Client: The target is a NIPSNAP domain-containing protein from Ketogulonicigenium vulgare, possibly just one domain of it: MILEITSYTPHDGMAEAVLAHRKRGCDVRAAMGLPRGDVYLLVDGTGPVVRWLCQYPDRAAFDADMAARALSPDFAVQREEMGKLIAGFSREVFTKE

The starting binder is a nanobody, numbered sequentially along its chain: QVQLQESGGGLVQAGGSLRLSCAVSGSISSLNSVDWYRQAPGKQRELVASLYSGGRTNYADSVKGRFTITRDNAKNTVYLQMNSLKPEDTAVYYCHARRFNLDSPDGTEHYWGQGTQVTVSS

Computed backbone of the complex, before any changes:
Amino acid sequence: MILEITSYTPHDGMAEAVLAHRKRGCDVRAAMGLPRGDVYLLVDGTGPVVRWLCQYPDRAAFDADMAARALSPDFAVQREEMGKLIAGFSREVFTKE
Amino acid sequence: QVQLQESGGGLVQAGGSLRLSCAVSGSISSLNSVDWYRQAPGKQRELVASLYSGGRTNYADSVKGRFTITRDNAKNTVYLQMNSLKPEDTAVYYCHARRFNLDSPDGTEHYWGQGTQVTVSS
Repeated sequence: MILEITSYTPHDGMAEAVLAHRKRGCDVRAAMGLPRGDVYLLVDGTGPVVRWLCQYPDRAAFDADMAARALSPDFAVQREEMGKLIAGFSREVFTKE
Repeated sequence: QVQLQESGGGLVQAGGSLRLSCAVSGSISSLNSVDWYRQAPGKQRELVASLYSGGRTNYADSVKGRFTITRDNAKNTVYLQMNSLKPEDTAVYYCHARRFNLDSPDGTEHYWGQGTQVTVSS
């Protein structure tokens, strides 16, 4: 099992826009036949306030998902729009022990 | 890929001004932010200012109202104008840039310059 976490730091006043935009990104994924993943807001603690989490059965499934995203014109639009709303971005990939 | 080269550091008296330059090799428009950090002897590196691709800026509280970050797209260069300099501003200043790769396993790419020394004498 692979867990992908992406973390989004909104510009001041943009948290709602980032959240809504990331949820629309889940719709784009579903239309591509990819897993939607889940969007979370940070309610306690510090760090990026919007996060998206997605699980994959193995590394090959994750790599195939990454390749599909890279070729999608619809997802390219999503990425460009998100880039304007955020002050920071990170990706972390975990294996389940 | 992207390389950053700082210039404009030096020795200046307290209350004086300096302008640092960060020359960007490659396209500056491909970067999500260009930032200035500084590191004083015995201290951790700290963020001073950020300029985002959409034009938004951010400043550390210690420099607000004294420092201004700007860019010249034609020259592929980012500037840090430092006014009303204090001895506490003495540090090595680093240019830094970020690219948000939302479609790459690496996520955010980070690029660093080699630094330029700023010394503020009392």

Where do they meet?

Consultant: Mainly at a target strand that includes A87 to R91, flanked by loop residues H11 and I86 and a helix carrying R79 and M82. The binder's CDR3 runs along that strand, while its CDR2 rests against H11. All structures and binding effects here are computed predictions, not laboratory measurements. Each mutant is compared with the working design, the best so far.

Client: Is D103E+G107Q a better binder than the starting design?

Consultant: No, it is predicted to be far poorer, with no reliable placement on the target. Binder D103 originally forms a salt bridge with target R79, while G107 grazes target F89 and R91. Glutamate keeps the charge but reaches farther, which may spoil the geometry, though the added glutamine could also be responsible.

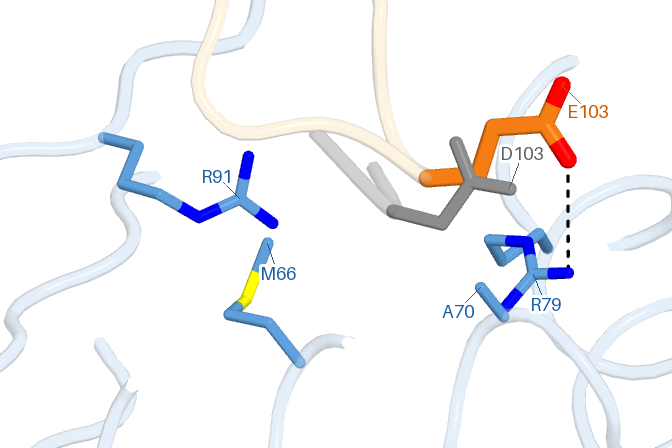
D103E near target M66, A70, R79 and R91, with the old side chain gray, the new one orange and target residues blue. The close-ups each come from a single predicted structure, whose polar contacts are dashed; only those that persist from model to model count as bonds in the text.

Client: Tell me whether F100L+L102K+P105R affects binding.

Consultant: It seems to: predicted binding weakens sharply, and no dependable complex emerges. In the working design, F100 lies against target I86 through F89, L102 against R79, M82 and F89, and P105 just brushes M66 and R91. Shrinking F100 and adding positive charges near those arginines are both plausible costs.

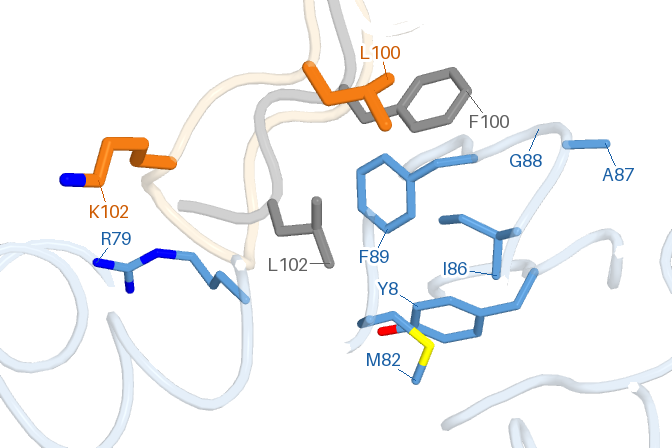
F100L+L102K laid onto the earlier design's pose, near target R79, M82, I86 and F89.

Client: Would R98H+F100S hold the target more firmly?

Consultant: No, far less firmly in the prediction, which leaves the binder's position uncertain. R98 donates a hydrogen bond to the backbone of target A87. Histidine may be too short for that, and serine cannot cover the strand as phenylalanine does.

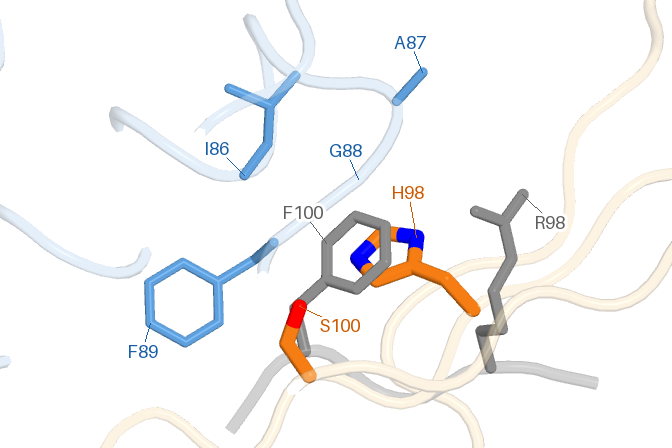
R98H+F100S beside target I86, A87, G88 and F89.

Client: Quick check on Y52R+G107R: gain, loss, or wash?

Consultant: A large predicted loss, without a trustworthy binding mode. Y52 ordinarily sets its ring against target H11 and A87. Arginine trades that ring for a flexible, charged chain, and the second arginine adds bulk near target R91. This mutant alone cannot separate the two.

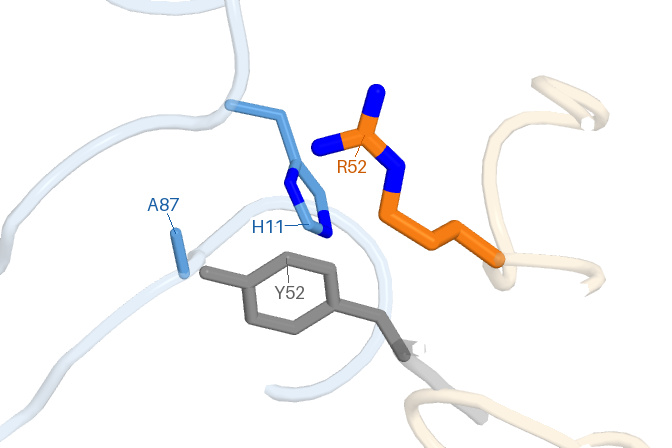
Y52R beside target H11 and A87.

Client: Is the effect of Y52K+G107F on affinity positive, negative, or null?

Consultant: Strongly negative, as computed, and again the binder finds no convincing position. Lysine also removes the ring facing target H11 and A87, while phenylalanine might crowd the strand that G107 only skims.

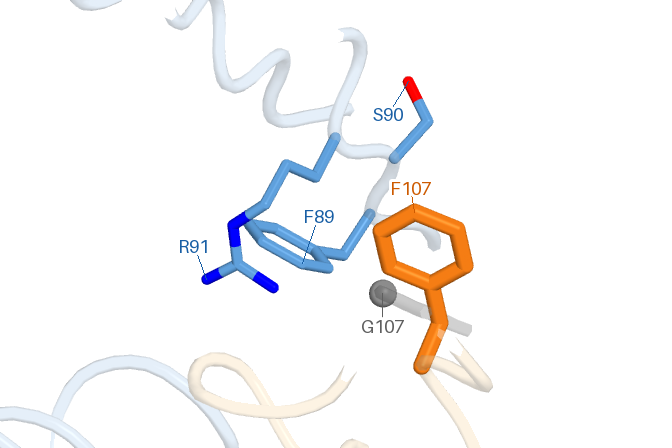
G107F beside target F89, S90 and R91.

Client: Does Y52W+G107R make a better binder?

Consultant: No, it is predicted to be on par. W52 keeps the packing on target H11 and A87, and R107 makes no lasting contact. The hydrogen bonds from binder R98 and N101 drop out, as does L102's contact with target M82. This differs from Y52R+G107R only at 52, so tryptophan is favored over arginine there, probably for its aromatic face.

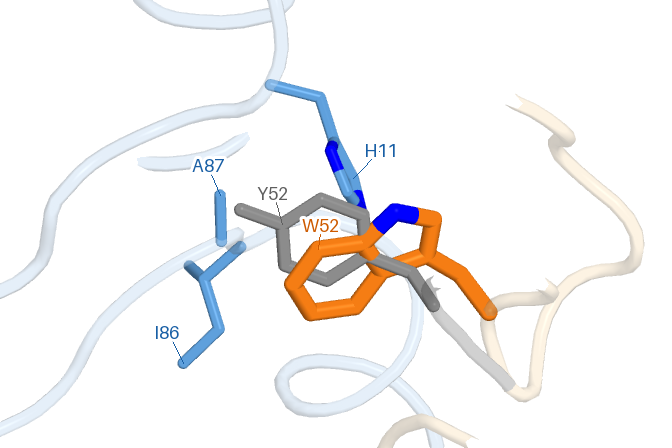
Y52W beside target H11, I86 and A87.

Client: Does N101L+L102N affect binding?

Consultant: It appears to: modelled binding weakens greatly, with no credible complex. Both original residues hydrogen-bond to target R91 through their backbones, which the replacements could in principle do too. I therefore suspect the polar asparagine at 102, where leucine nestles against target M82 and F89, though N101L may contribute.

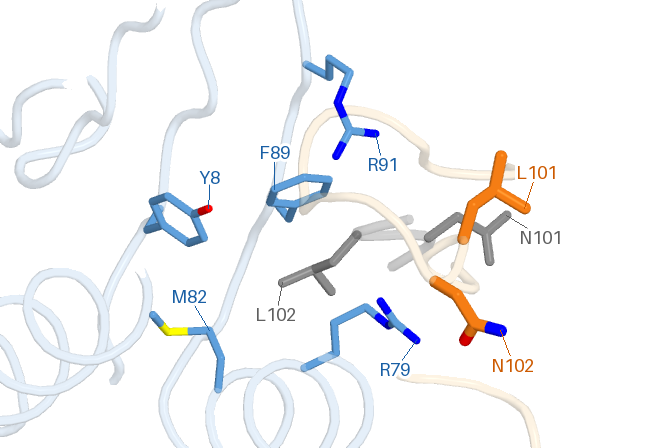
N101L+L102N laid onto the earlier design's pose, near target R79, M82, F89 and R91.

Client: With Y52S+R56Y, would the binder hold on more firmly?

Consultant: No, less firmly by prediction, and its placement is unreliable. Both original side chains lean on target H11. Serine gives up most of the packing surface at 52, and a ring at 56 apparently does not make up for it.

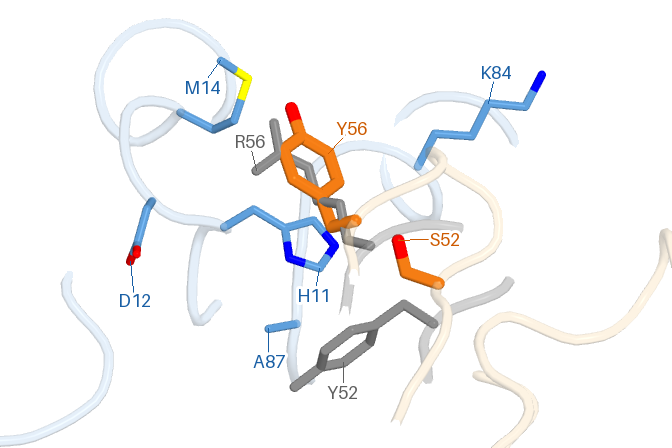
Y52S+R56Y near target H11, D12, M14 and A87.

Client: Y52F+P105D: gain, loss, or wash?

Consultant: A predicted wash. F52 meets target H11 and A87 just as tyrosine does, suggesting the hydroxyl is dispensable. D105, like the proline, makes only glancing contact with target M66 and R91. The starting design remains the working design.

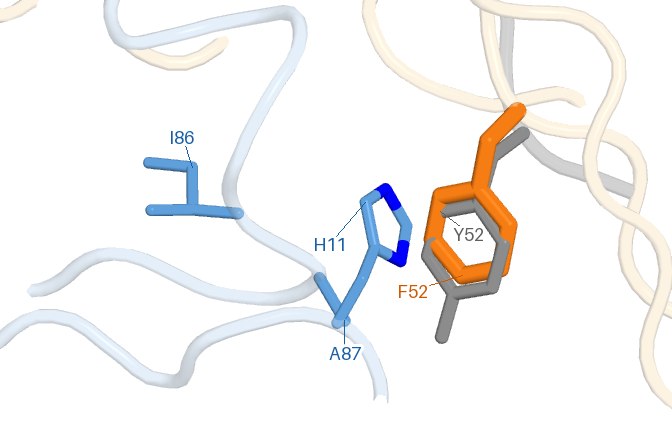
Y52F beside target H11, I86 and A87.

Client: Is R56I+L102F positive, negative, or null for affinity?

Consultant: Positive in the prediction, so this becomes the working design. I56 takes over arginine's packing on target H11. F102 keeps leucine's contacts with target R79, F89 and R91, loses M82, and adds a backbone hydrogen bond to R79. A broad ring may fill this largely nonpolar spot better, although neither substitution is isolated. Elsewhere, binder D106 gains a backbone bond to R91 as N101 loses one, and D103 shifts its packing from R79 to target A70.

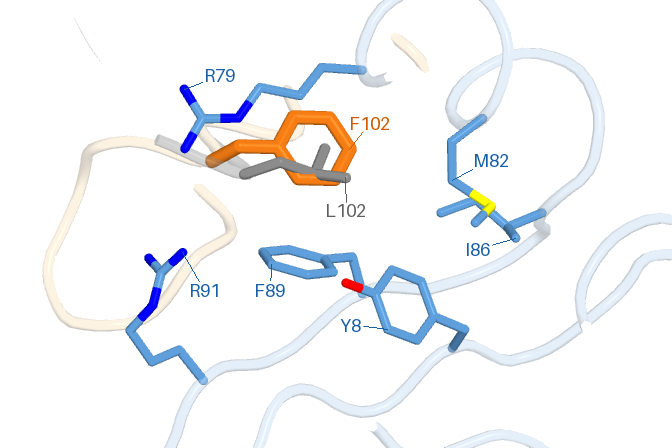
L102F among target Y8, R79, M82, I86, F89 and R91.

Client: Is D103E+D106P better than that design?

Consultant: No, it is expected to bind far more poorly, and no reliable pose is found. Proline lacks an amide hydrogen and restricts the loop, which could break D106's backbone bond with target R91. Glutamate again lengthens the partner of target R79.

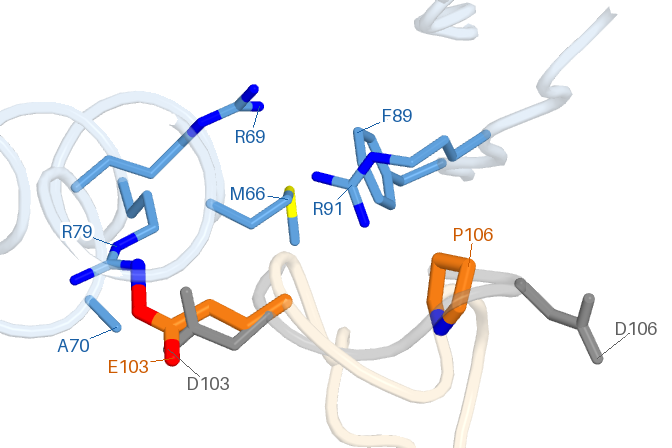
D103E+D106P near target A70, R79, F89 and R91.

Client: Tell me whether N101D+F102L changes binding.

Consultant: It seems to: computed binding weakens. D101 restores a backbone bond to target R91, but binder D106 loses its own. L102 still touches target R79 and F89, without the hydrogen bond to R79. That fits a preference for phenylalanine at 102, though the new aspartate could share the blame.

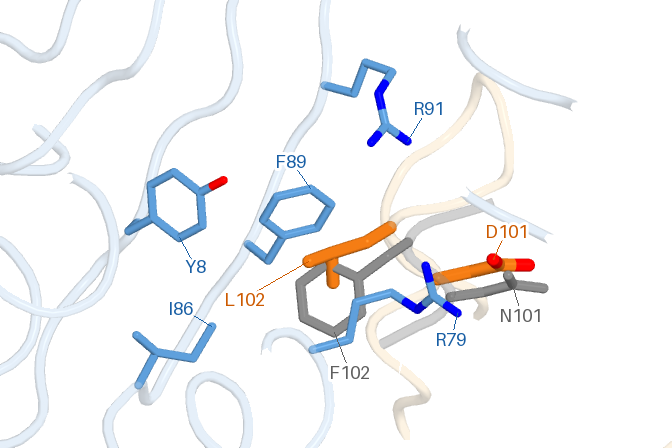
N101D+F102L near target Y8, R79, F89 and R91.

Client: Would F100I+P105Q give a firmer hold?

Consultant: No, a looser one is predicted. I100 retains target I86, G88 and F89 but loses G83, and Q105 gains a backbone bond with R91. The binder shifts, picking up contacts at target M82 and G83 while Y52 leaves A87, I56 leaves H11 and D103 leaves A70. The smaller, branched residue at 100 may seat the loop differently.

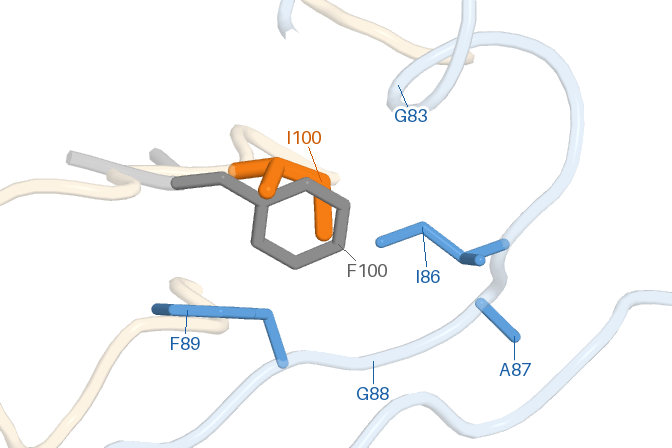
F100I beside target G83, I86, A87, G88 and F89.

Client: Gain, loss, or wash for G54P+R98K+P105V?

Consultant: A predicted gain, and all three are carried forward. P54 reaches target K84, where glycine has no steady contact. K98 preserves the hydrogen bond to target A87's backbone, and V105 meets target F62, whereas proline only brushes R91. Binder F100 also regains A87, and F102 adds M82 and I86. The extra nonpolar packing plausibly outweighs the loss of backbone bonds from F102 to R79 and D106 to R91, but no single substitution can take credit.

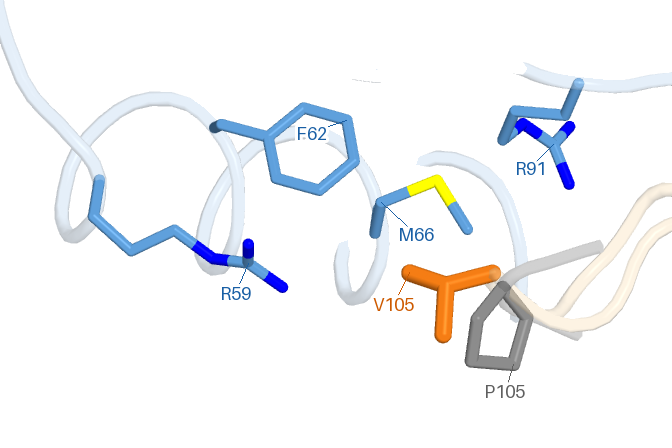
P105V near target R59, F62, M66 and R91.

Client: Is the effect of V105Y+G107W positive, negative, or null?

Consultant: Strongly negative, by prediction. Y105 keeps target F62, adds M66 and hydrogen-bonds to D63, while W107 spreads over F89, S90 and R91. Yet binder F100 loses target G83 and A87, with F102 picking up G83. The bulky rings may disturb the loop's seating, so added contact need not help.

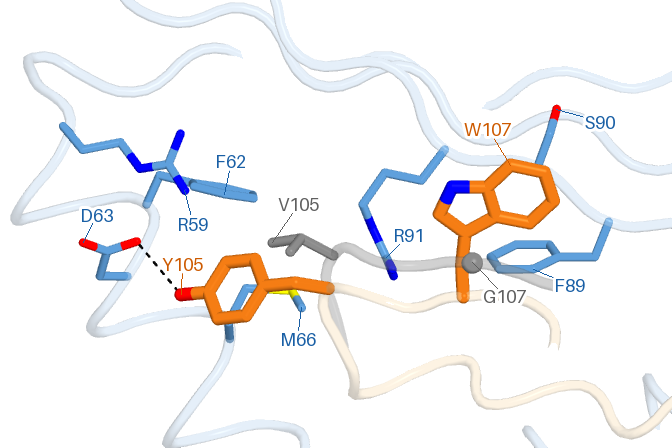
V105Y+G107W near target F62, D63, M66, F89, S90 and R91.

Client: Is D106E+E109S a better binder than the working design?

Consultant: Yes, it is predicted to be better, and it becomes the working design. Neither position steadily touches the target, before or after. Binder N101 recovers its backbone bond to target R91, and the contact with target G83 passes from F100 to F102. An indirect effect on loop shape is possible, but the contacts do not settle the cause.

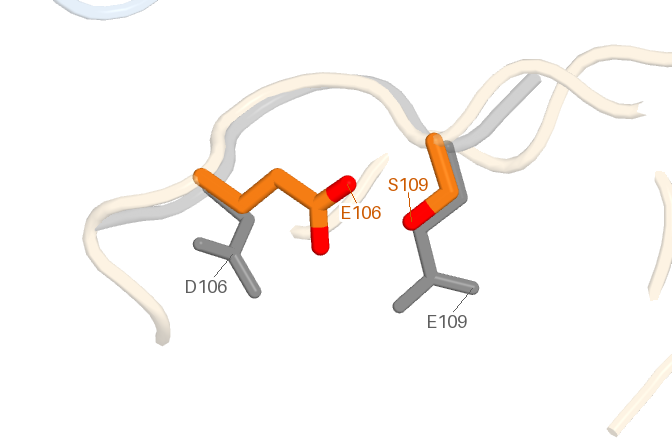
D106E+E109S, with no target residue close enough to be drawn.

Client: Does S53V+I56R affect binding?

Consultant: It doesn't appear to in the prediction, so the working design stays. V53 grazes target K84 as well as the G83 that serine skims, and R56 rests on target H11 as isoleucine does. This hints that L102F matters more than R56I in their joint gain.

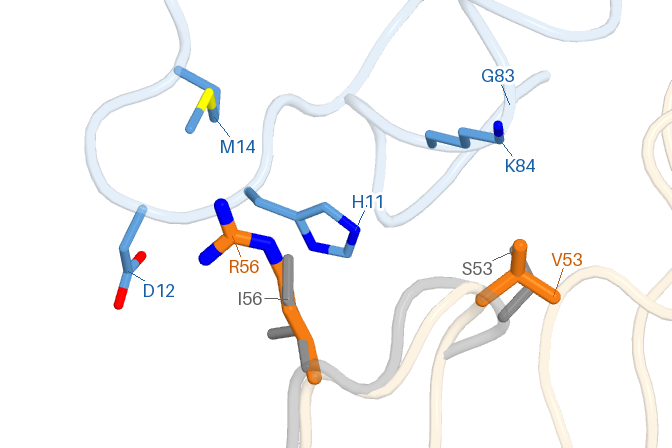
S53V+I56R near target H11, D12, G83 and K84.

Client: Would F100V+D103M hold on more firmly?

Consultant: No, far less firmly as modelled, with no dependable placement. Valine offers much less surface to target I86 through F89, and neutral methionine cannot keep D103's salt bridge with target R79. Either could account for the drop.

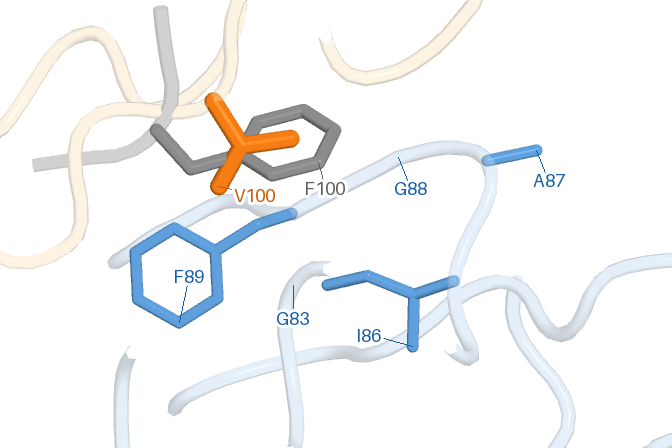
F100V beside target G83, I86, A87, G88 and F89.

Client: Which design is best overall?

Consultant: The one carrying G54P+R56I+R98K+L102F+P105V+D106E+E109S. It is predicted to bind far better than the start, with a confidently modelled interface: QVQLQESGGGLVQAGGSLRLSCAVSGSISSLNSVDWYRQAPGKQRELVASLYSPGITNYADSVKGRFTITRDNAKNTVYLQMNSLKPEDTAVYYCHAKRFNFDSVEGTSHYWGQGTQVTVSS

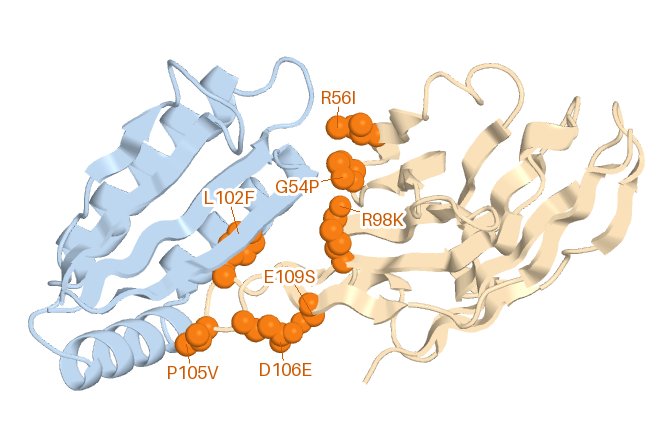
The whole final complex, with the target pale blue, the binder pale orange and side chains that differ from the start as orange spheres.

Client: What does this target want from a binder?

Consultant: The predictions favor a CDR3 that follows the target strand, with binder N101, F102 and S104 bonding through their backbones to R91, and T108 to the backbone of F89. They favor phenylalanine at 100 over target I86 through F89, another at 102 between the strand and R79 and M82, and aspartate at 103 opposite R79. Lysine or arginine at 98 reaches target A87's backbone, and valine at 105 suits target F62. In CDR2, they favor an aromatic at 52 against target H11 and A87, accommodate proline at 54 against K84, and accept isoleucine or arginine at 56.

They disfavor shrinking F100, putting polar residues at 102, replacing D103, losing the ring at 52, proline at 106, and large rings at 105 and 107 together. Because substitutions come in groups, most of these preferences remain inferences.